The target, a tail fiber assembly protein from the Citrobacter freundii complex: IKPDDNGYPVASEPVIDYVATAEAERTSRMSVATLRINNLVEAQDDGDIADAELAELTTLREYRTKLRRLDVSNAPDVEWPAYPA

Our starting antibody Fv, numbered sequentially along each chain: VH: EVQLVESGGGLVQPGGSLRLSCAASGFTLNIDMVHWVRQAPGKGLEWVARIYPIFGLINYADSVKGRFTISADTSKNTAYLQMNSLRAEDTAVYYCARNEGPFPFSALDYWGQGTLVTVSS VL: DIQMTQSPSSLSASVGDRVTITCRASQDIGFYLAWYQQKPGKAPKLLIYSAVFRQSGVPSRFSGSGSGTDFTLTISSLQPEDFATYYCQQGNGESSTFGQGTKVEIK

Folding the sequences together gives this model.
């Protein structure tokens, strides 16, 4: 059950919505990756991208794909991909 | 393997200065953040400062603002804590610790073993 | 700054006991909370990040819960190696604060 990030608790007993928490974590990590990816794409479009930055762009796109496809249904037992070095 | 090694601790008089170093290996000190955390003898943990080198962002605890300066030299993979106008209450073991990646979720996954700073007359 | 208040300050427990430690933030911090274990003479060790996620290599008897202002670390069956001091930490973009610590002692 994934109605939203906040997963409002039931009145009779608090419900910890681990999946909703994991979806919020995914969204945060995706946003960070996307911000950096967009910055690198702008440098590439301007013709101002170094070879190391091209490699970074490739690894960041792979990282973002791993995040998008990550199965969080067993939260909190989730193995988050490491941010690319 | 990720590793952090602090150095530069010692005995100093009140009003004096010290510079601590945090040498990092196994990760690049540019994308990952480094924090300084201190612990007075027999006391709890106190966050001191953070540097986020890739964005040039720095934050300090109120107790050290204006006296301490955190910096990083990414070419040496090393962070520093310059401590000026030292006071007795600054006596502590100083740890450096890593926060992985540029994430807003501050979690310190690797810690050094600490360096002792003693401020005493 | 955001104040973090841990409860209790100390506790005595036996091997096999279920131990619960709480941490309260002075304002809503979402799920930006971590738990650490520290043994005498050692650096702290990360147990739980983002309130609920267990760090790699941490035994499954450790679990975290909560969001907003109220957070809990649970040790489902205390082991001899779990006698230590535990700290919560809020971490946001501008500052960070630790709770005062909870010492878990052998009864």
């Amino acid at each position: 059950i994934k109605p939203d990030d906040n997963g409002y608790p039931v009145a009779s007993e608090p419900v910890i919505d681990y999946v909703a928490t994991a979806e919020a974590e995914r969204t945060s990590r995706m946003s960070v990756a996307t911000l950096r990816i967009n910055n690198l794409v702008e440098a590439q479009d301007d013709g101002d991208i170094a070879d190391a930055e091209l490699a970074e762009l490739t690894t960041l796109r792979e990282y973002r794909t791993k995040l998008r496809r990550l199965d969080v249904s067993n939260a909190p037992d989730v193995e988050w991909p490491a941010y690319p070095a | 393997e990720v590793q952090l090694v602090e150095s530069g601790g010692g005995l100093v008089q009140p009003g004096g200065s010290l510079r601590l170093s945090c040498a990092a290996s196994g990760f690049t000190l540019n994308i990952d953040m480094v924090h300084w955390v201190r612990q007075a003898p027999g006391k709890g943990l106190e966050w001191v400062a953070r540097i986020y080198p890739i964005f040039g962002l720095i934050n300090y605890a109120d107790s050290v603002k204006g006296r301490f300066t955190i910096s990083a030299d990414t070419s040496k993979n090393t962070a520093y804590l310059q401590m000026n106008s030292l006071r007795a209450e600054d006596t502590a073991v100083y740890y450096c610790a890593r926060n992985e990646g540029p994430f807003p979720f501050s979690a310190l996954d690797y810690w050094g073993q600490g360096t002792l700073v003693t401020v005493s007359s | 700054d955001i104040q973090m208040t841990q409860s209790p300050s100390s506790l005595s427990a036996s091997v096999g006991d279920r131990v619960t430690i709480t941490c309260r933030a002075s304002q809503d911090i979402g799920f930006y909370l971590a738990w650490y274990q520290q043994k005498p003479g050692k650096a702290p060790k990360l147990l739980i990040y983002s309130a609920v996620f267990r760090q790699s290599g941490v035994p499954s008897r450790f679990s975290g819960s909560g969001s907003g202002t109220d957070f809990t670390l649970t040790i489902s069956s205390l082991q001899p190696e779990d006698f230590a001091t535990y700290y919560c930490q809020q971490g946001n973009g501008e500052s960070s604060t630790f709770g005062q610590g909870t010492k878990v002692e052998i009864k």

The site is a helical surface with neighboring loops. At the outset, VH covers target R29, V32, Y83 and A85. VL lies over target Y18, T21, P76 and W80, with a salt bridge from VL R54 to target D77. Both chains reach target E25.

Every structure and outcome here is computed, and nothing has been measured. Each candidate is built on, and compared with, the best so far, our working design.

## Candidate 1: VH I31V

Here's my read on VH I31V: probably no real difference in affinity. Isoleucine touches target Y83 and A85, while the shorter valine keeps only Y83. The A85 contact appears dispensable, and we stay with isoleucine.

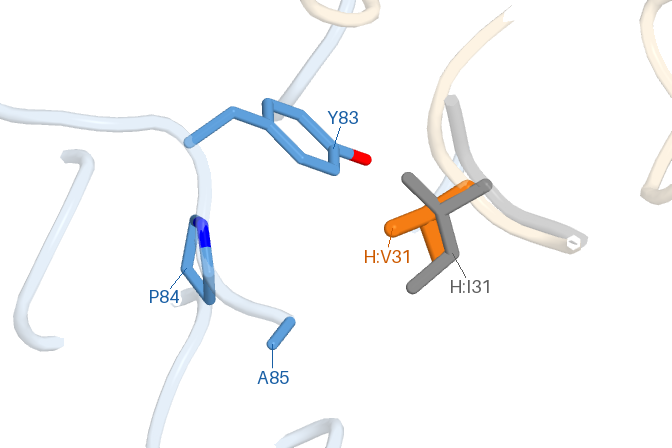
VH I31V beside target Y83, P84 and A85, with the old side chain gray, the new one orange and the target blue. In every panel, a dashed line is a polar contact in that particular model; the text goes by what most predictions agree on, which may be fewer bonds.

## Candidate 2: VL F53L

Introduced into the binder, VL F53L improves predicted affinity. Leucine keeps phenylalanine's contacts with target T21, A22 and P76 but gives up E25, V78 and W80. Nearby, VL Y49 now hydrogen-bonds to target W80, and VL R54 makes a backbone hydrogen bond with target P76. Perhaps the smaller side chain lets its neighbors settle closer. We carry it forward.

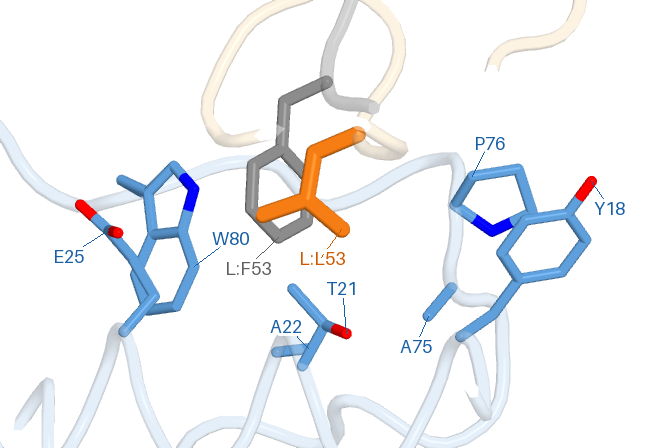
VL F53L among target T21, A22, E25, P76 and W80.

## Candidate 3: VL S50T

Adding VL S50T should make binding weaker. Serine and threonine both hydrogen-bond to target E25, so the contacts don't explain the loss. Serine stays.

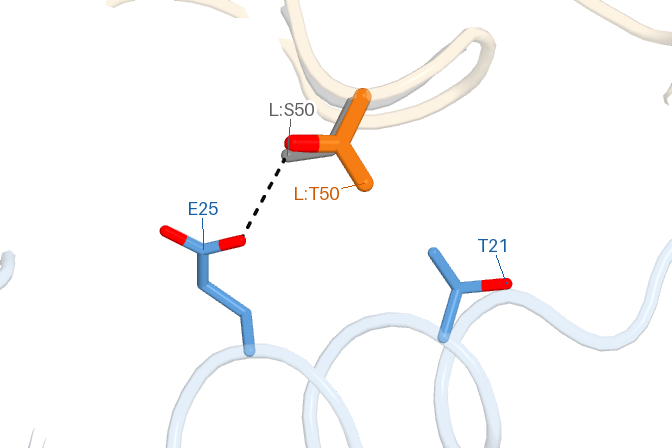
VL S50T near target T21 and E25.

## Candidate 4: VH G101D

Under VH G101D, predicted affinity moves downward. Glycine only grazes target Y83, and with aspartate the complex cannot be placed reliably. A negative charge may suit this part of CDR-H3 poorly. We keep glycine.

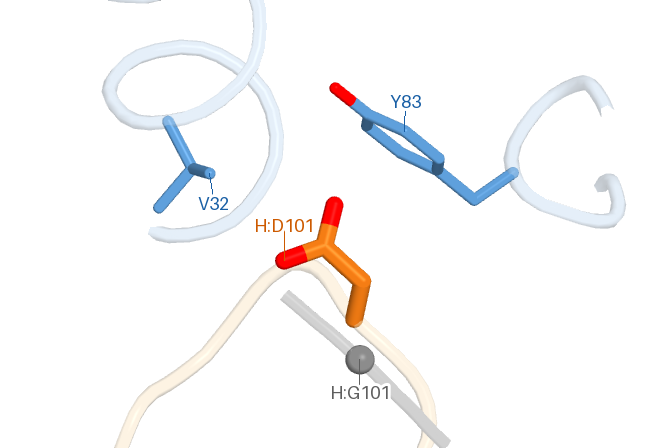
VH G101D with target V32 and Y83.

## Candidate 5: VL Y49H+V52A

My read on VL Y49H+V52A is a probable large loss in affinity. The framework tyrosine hydrogen-bonds to target W80, and the valine rests against target Y18 and T21. Shrinking both plausibly removes useful support, but the new pose is uncertain and we can't divide the blame. Neither is kept.

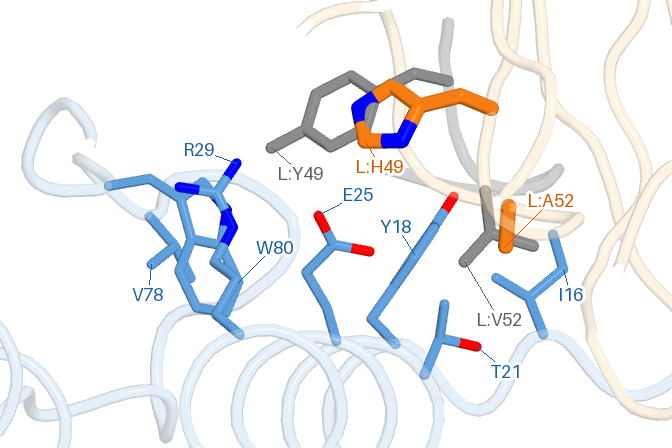
VL Y49H+V52A near target Y18, T21 and W80.

## Candidate 6: VH I31L+F105L

With VH I31L+F105L introduced, predicted affinity is compromised. VH L31 trades target Y83 for P84 and A85, while VH L105 loses phenylalanine's contact with target E25. Either change could outweigh a new contact between VH F55 and target V32. The working design stands.

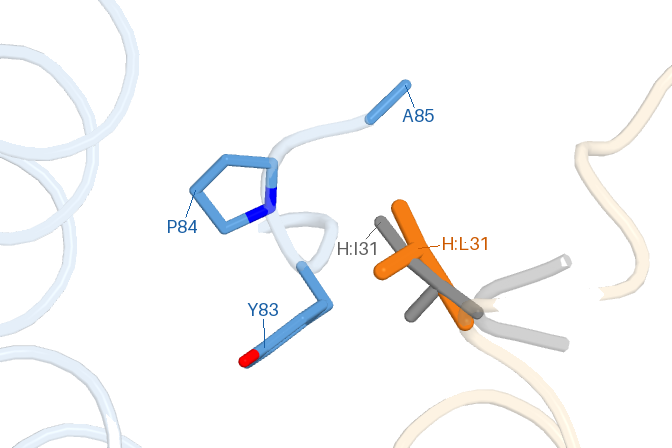
VH I31L beside target Y83, P84 and A85.

## Candidate 7: VH F103T + VL F31Y

Adding VH F103T + VL F31Y should make binding tighter. Threonine leaves target V32 and Y83, keeps R29 and picks up S28, while VH F55 gains target V32 and L35. The VL tyrosine retains target A24, adds T21 and hydrogen-bonds to the A24 backbone, which phenylalanine's ring cannot do without a hydroxyl. We keep both and credit them jointly.

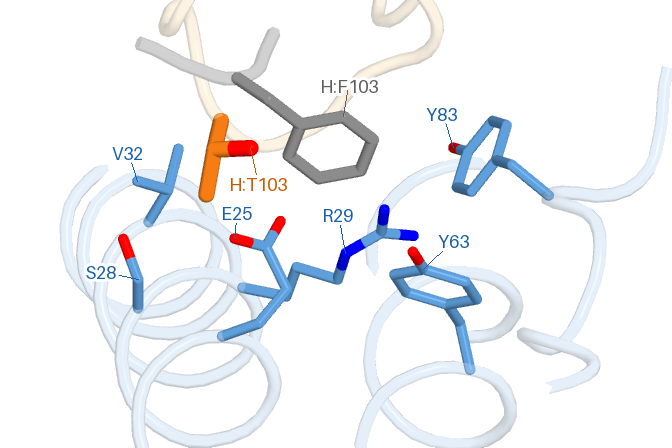
VH F103T among target S28, R29, V32 and Y83.

## Candidate 8: VH F55R+P102A

Under VH F55R+P102A, modelled affinity falls. Phenylalanine covers target V32, L35 and R36, whereas arginine finds no stable partner. Alanine gives up proline's contacts with target V32 and Y63 but makes backbone hydrogen bonds to S28 and R29, and VH E100 gains a salt bridge to target R29. These polar gains apparently don't repay the lost nonpolar contacts, so we drop the pair.

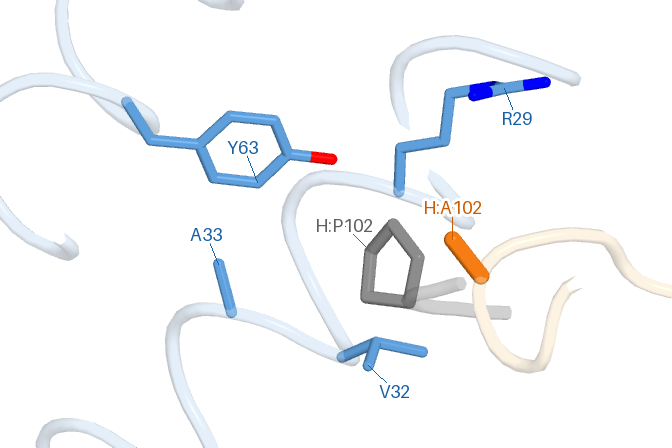
VH P102A near target R29, V32, A33 and Y63.

## Candidate 9: VH G101M+F105Y

For VH G101M+F105Y, my read is probably no real change in affinity. Methionine reaches target R29, V32 and Y83, where glycine offers little, and tyrosine loses phenylalanine's faint contact with target S28. Meanwhile VH F55 loses target V32, and VH P102 and T103 lose target R29. Gains and losses may cancel. Neither replacement is adopted, though VH position 101 can evidently hold a larger side chain.

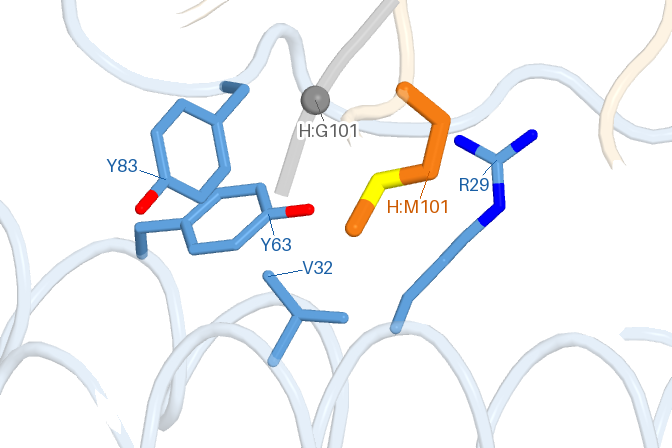
VH G101M among target R29, V32, Y63 and Y83.

## Candidate 10: VH F105I + VL L53Y

Introducing VH F105I + VL L53Y severely compromises predicted affinity. Isoleucine, like phenylalanine, only skims the target. Tyrosine keeps leucine's contacts with target T21 and P76 and hydrogen-bonds to the backbone of target Y18 and A22, but VL Y49 loses its bond to target W80. That bond arrived with leucine, so a ring at VL position 53 may crowd its neighbors. We discard this pair.

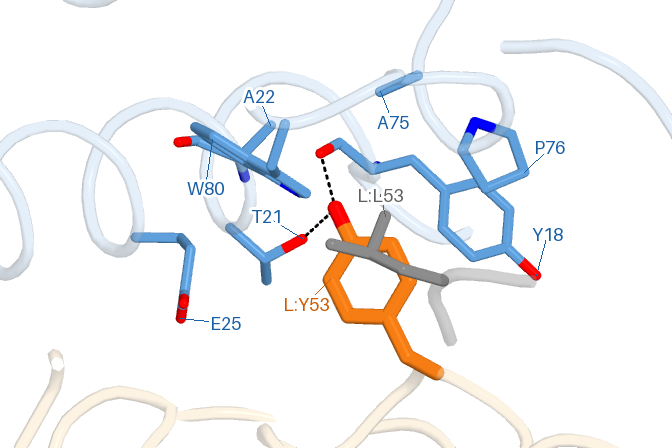
VL L53Y among target Y18, T21, A22, P76 and W80.

## Candidate 11: VH Y52N + VL L53R

Adding VH Y52N + VL L53R should make binding much weaker. The VH tyrosine just brushes target V32, while the leucine sits against target T21, A22 and P76. A long, charged arginine may fit that largely nonpolar patch badly, but no dependable pose emerges and asparagine could also contribute. Both are rejected.

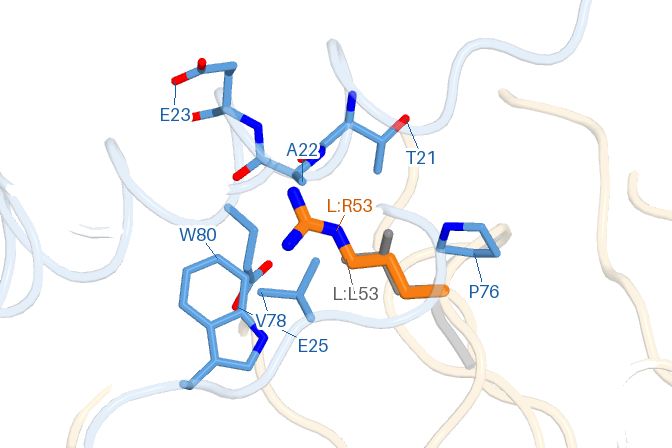
VL L53R, laid onto the earlier design's pose, near target T21, A22 and P76.

## Candidate 12: VH P104Q+F105I

Under VH P104Q+F105I, predicted affinity moves sharply upward. Both original residues are marginal at the interface, whereas glutamine lies against target V32 and isoleucine against target E25. VH P102 shifts from target R29 to A33, VH T103 leaves target S28 and R29, and VL Y31 gains a hydrogen bond to target E25. Removing a proline may let CDR-H3 reseat itself. F105I also appeared in candidate 10, so its worth can't be judged apart from its partner. Both join the working design.

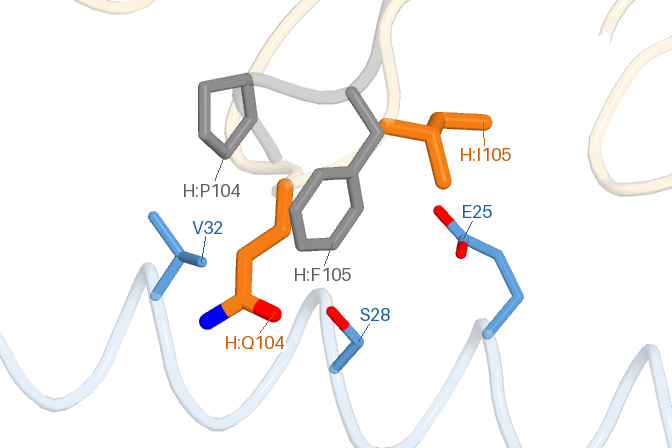
VH P104Q+F105I beside target E25, S28 and V32.

## Candidate 13: VH F55L + VL S50T

Here's my read on VH F55L + VL S50T: probably a large loss in affinity. Leucine keeps target V32 but loses L35 and R36, and threonine lacks even serine's light contact with target T21 and E25. The pose shifts, and VL Y31 loses its bond to the target A24 backbone. We keep neither.

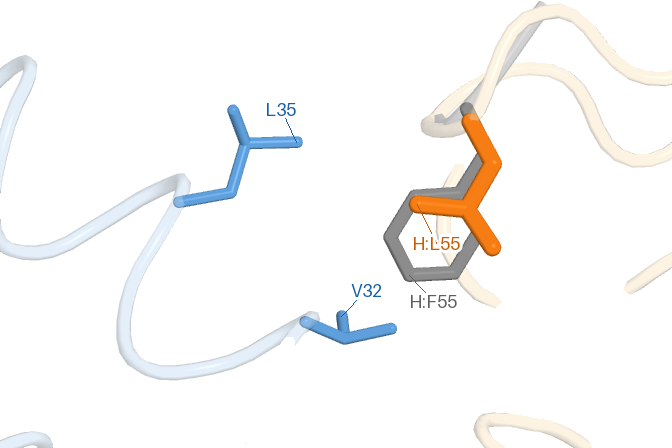
VH F55L near target V32 and L35, with the old binder laid onto the new pose.

## Candidate 14: VL S50T

Introduced alone into the current working design, VL S50T lowers predicted affinity. Threonine presses against target T21, which serine only grazes, while VL Y31 loses T21 and its bonds to the target A24 and E25 backbone. The extra methyl may disturb its neighbors, though candidate 3 showed no such rearrangement. Serine stays. The steeper fall in candidate 13 suggests that VH F55L carries its own cost.

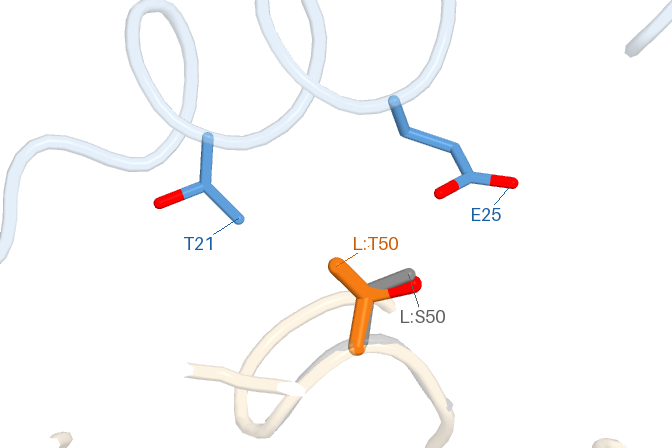
VL S50T beside target T21 and E25.

## Candidate 15: VH F55L+G101D

Adding VH F55L+G101D should weaken binding greatly. Phenylalanine spans target V32, L35 and R36, and glycine sits at the fringe of target Y63. With both replaced, the pose is too uncertain to read. Each has featured in an earlier loss, so both may contribute, and we retain neither.

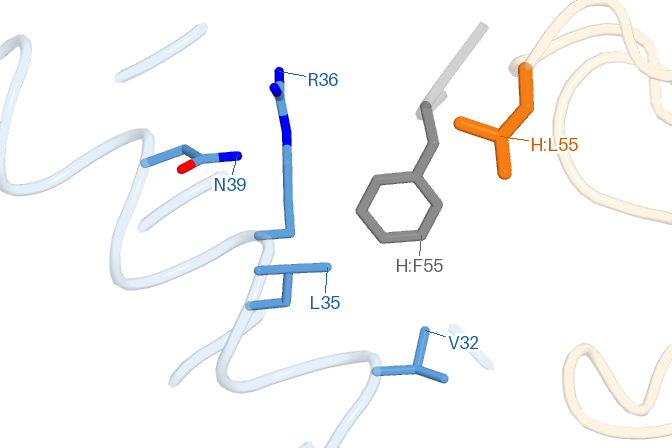
VH F55L with target V32, L35, R36 and N39.

## What this target wants

The best design is candidate 12, carrying VH F103T+P104Q+F105I and VL F31Y+F53L. It has a confidently modelled interface and is predicted to bind far better than the start.

Its sequence: VH: EVQLVESGGGLVQPGGSLRLSCAASGFTLNIDMVHWVRQAPGKGLEWVARIYPIFGLINYADSVKGRFTISADTSKNTAYLQMNSLRAEDTAVYYCARNEGPTQISALDYWGQGTLVTVSS VL: DIQMTQSPSSLSASVGDRVTITCRASQDIGYYLAWYQQKPGKAPKLLIYSAVLRQSGVPSRFSGSGSGTDFTLTISSLQPEDFATYYCQQGNGESSTFGQGTKVEIK

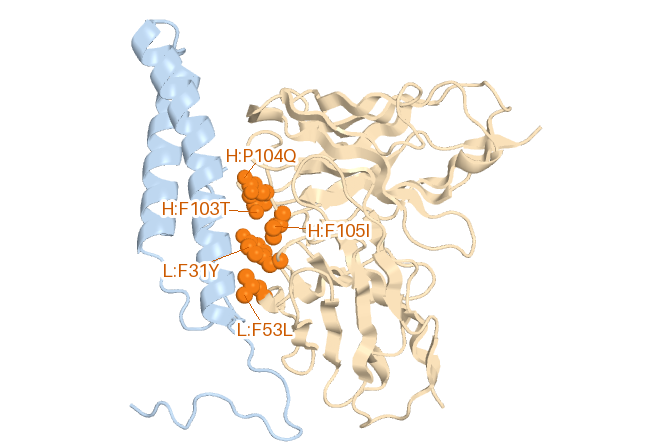
The final complex, with the target pale blue, the binder pale orange and side chains that differ from the start as orange spheres.

On VH, the predictions favor a broad nonpolar ring at position 55, over target V32, L35 and R36, with P102 against target V32, A33 and Y63. They favor a small polar T103 hydrogen-bonded to target E25, Q104 against target V32, and a branched I105 against target E25, although these replacements succeeded only in pairs.

On VL, they favor tyrosine at position 31 for hydrogen bonds to target A24 and E25, a small serine at 50, and a compact nonpolar leucine at 53 against target A22 and P76. VL Y49 holds target W80, VL V52 covers target Y18 and T21, and positively charged VL R54 pairs with target D77.

The predictions argue against aspartate at VH 101 and threonine at VL 50. With less certainty, because the evidence comes from pairs, they also disfavor leucine or arginine at VH 55, tyrosine or arginine at VL 53, and shrinking VL Y49 and V52 together. Here a new hydrogen bond or salt bridge seems worthwhile only if the surrounding fit survives.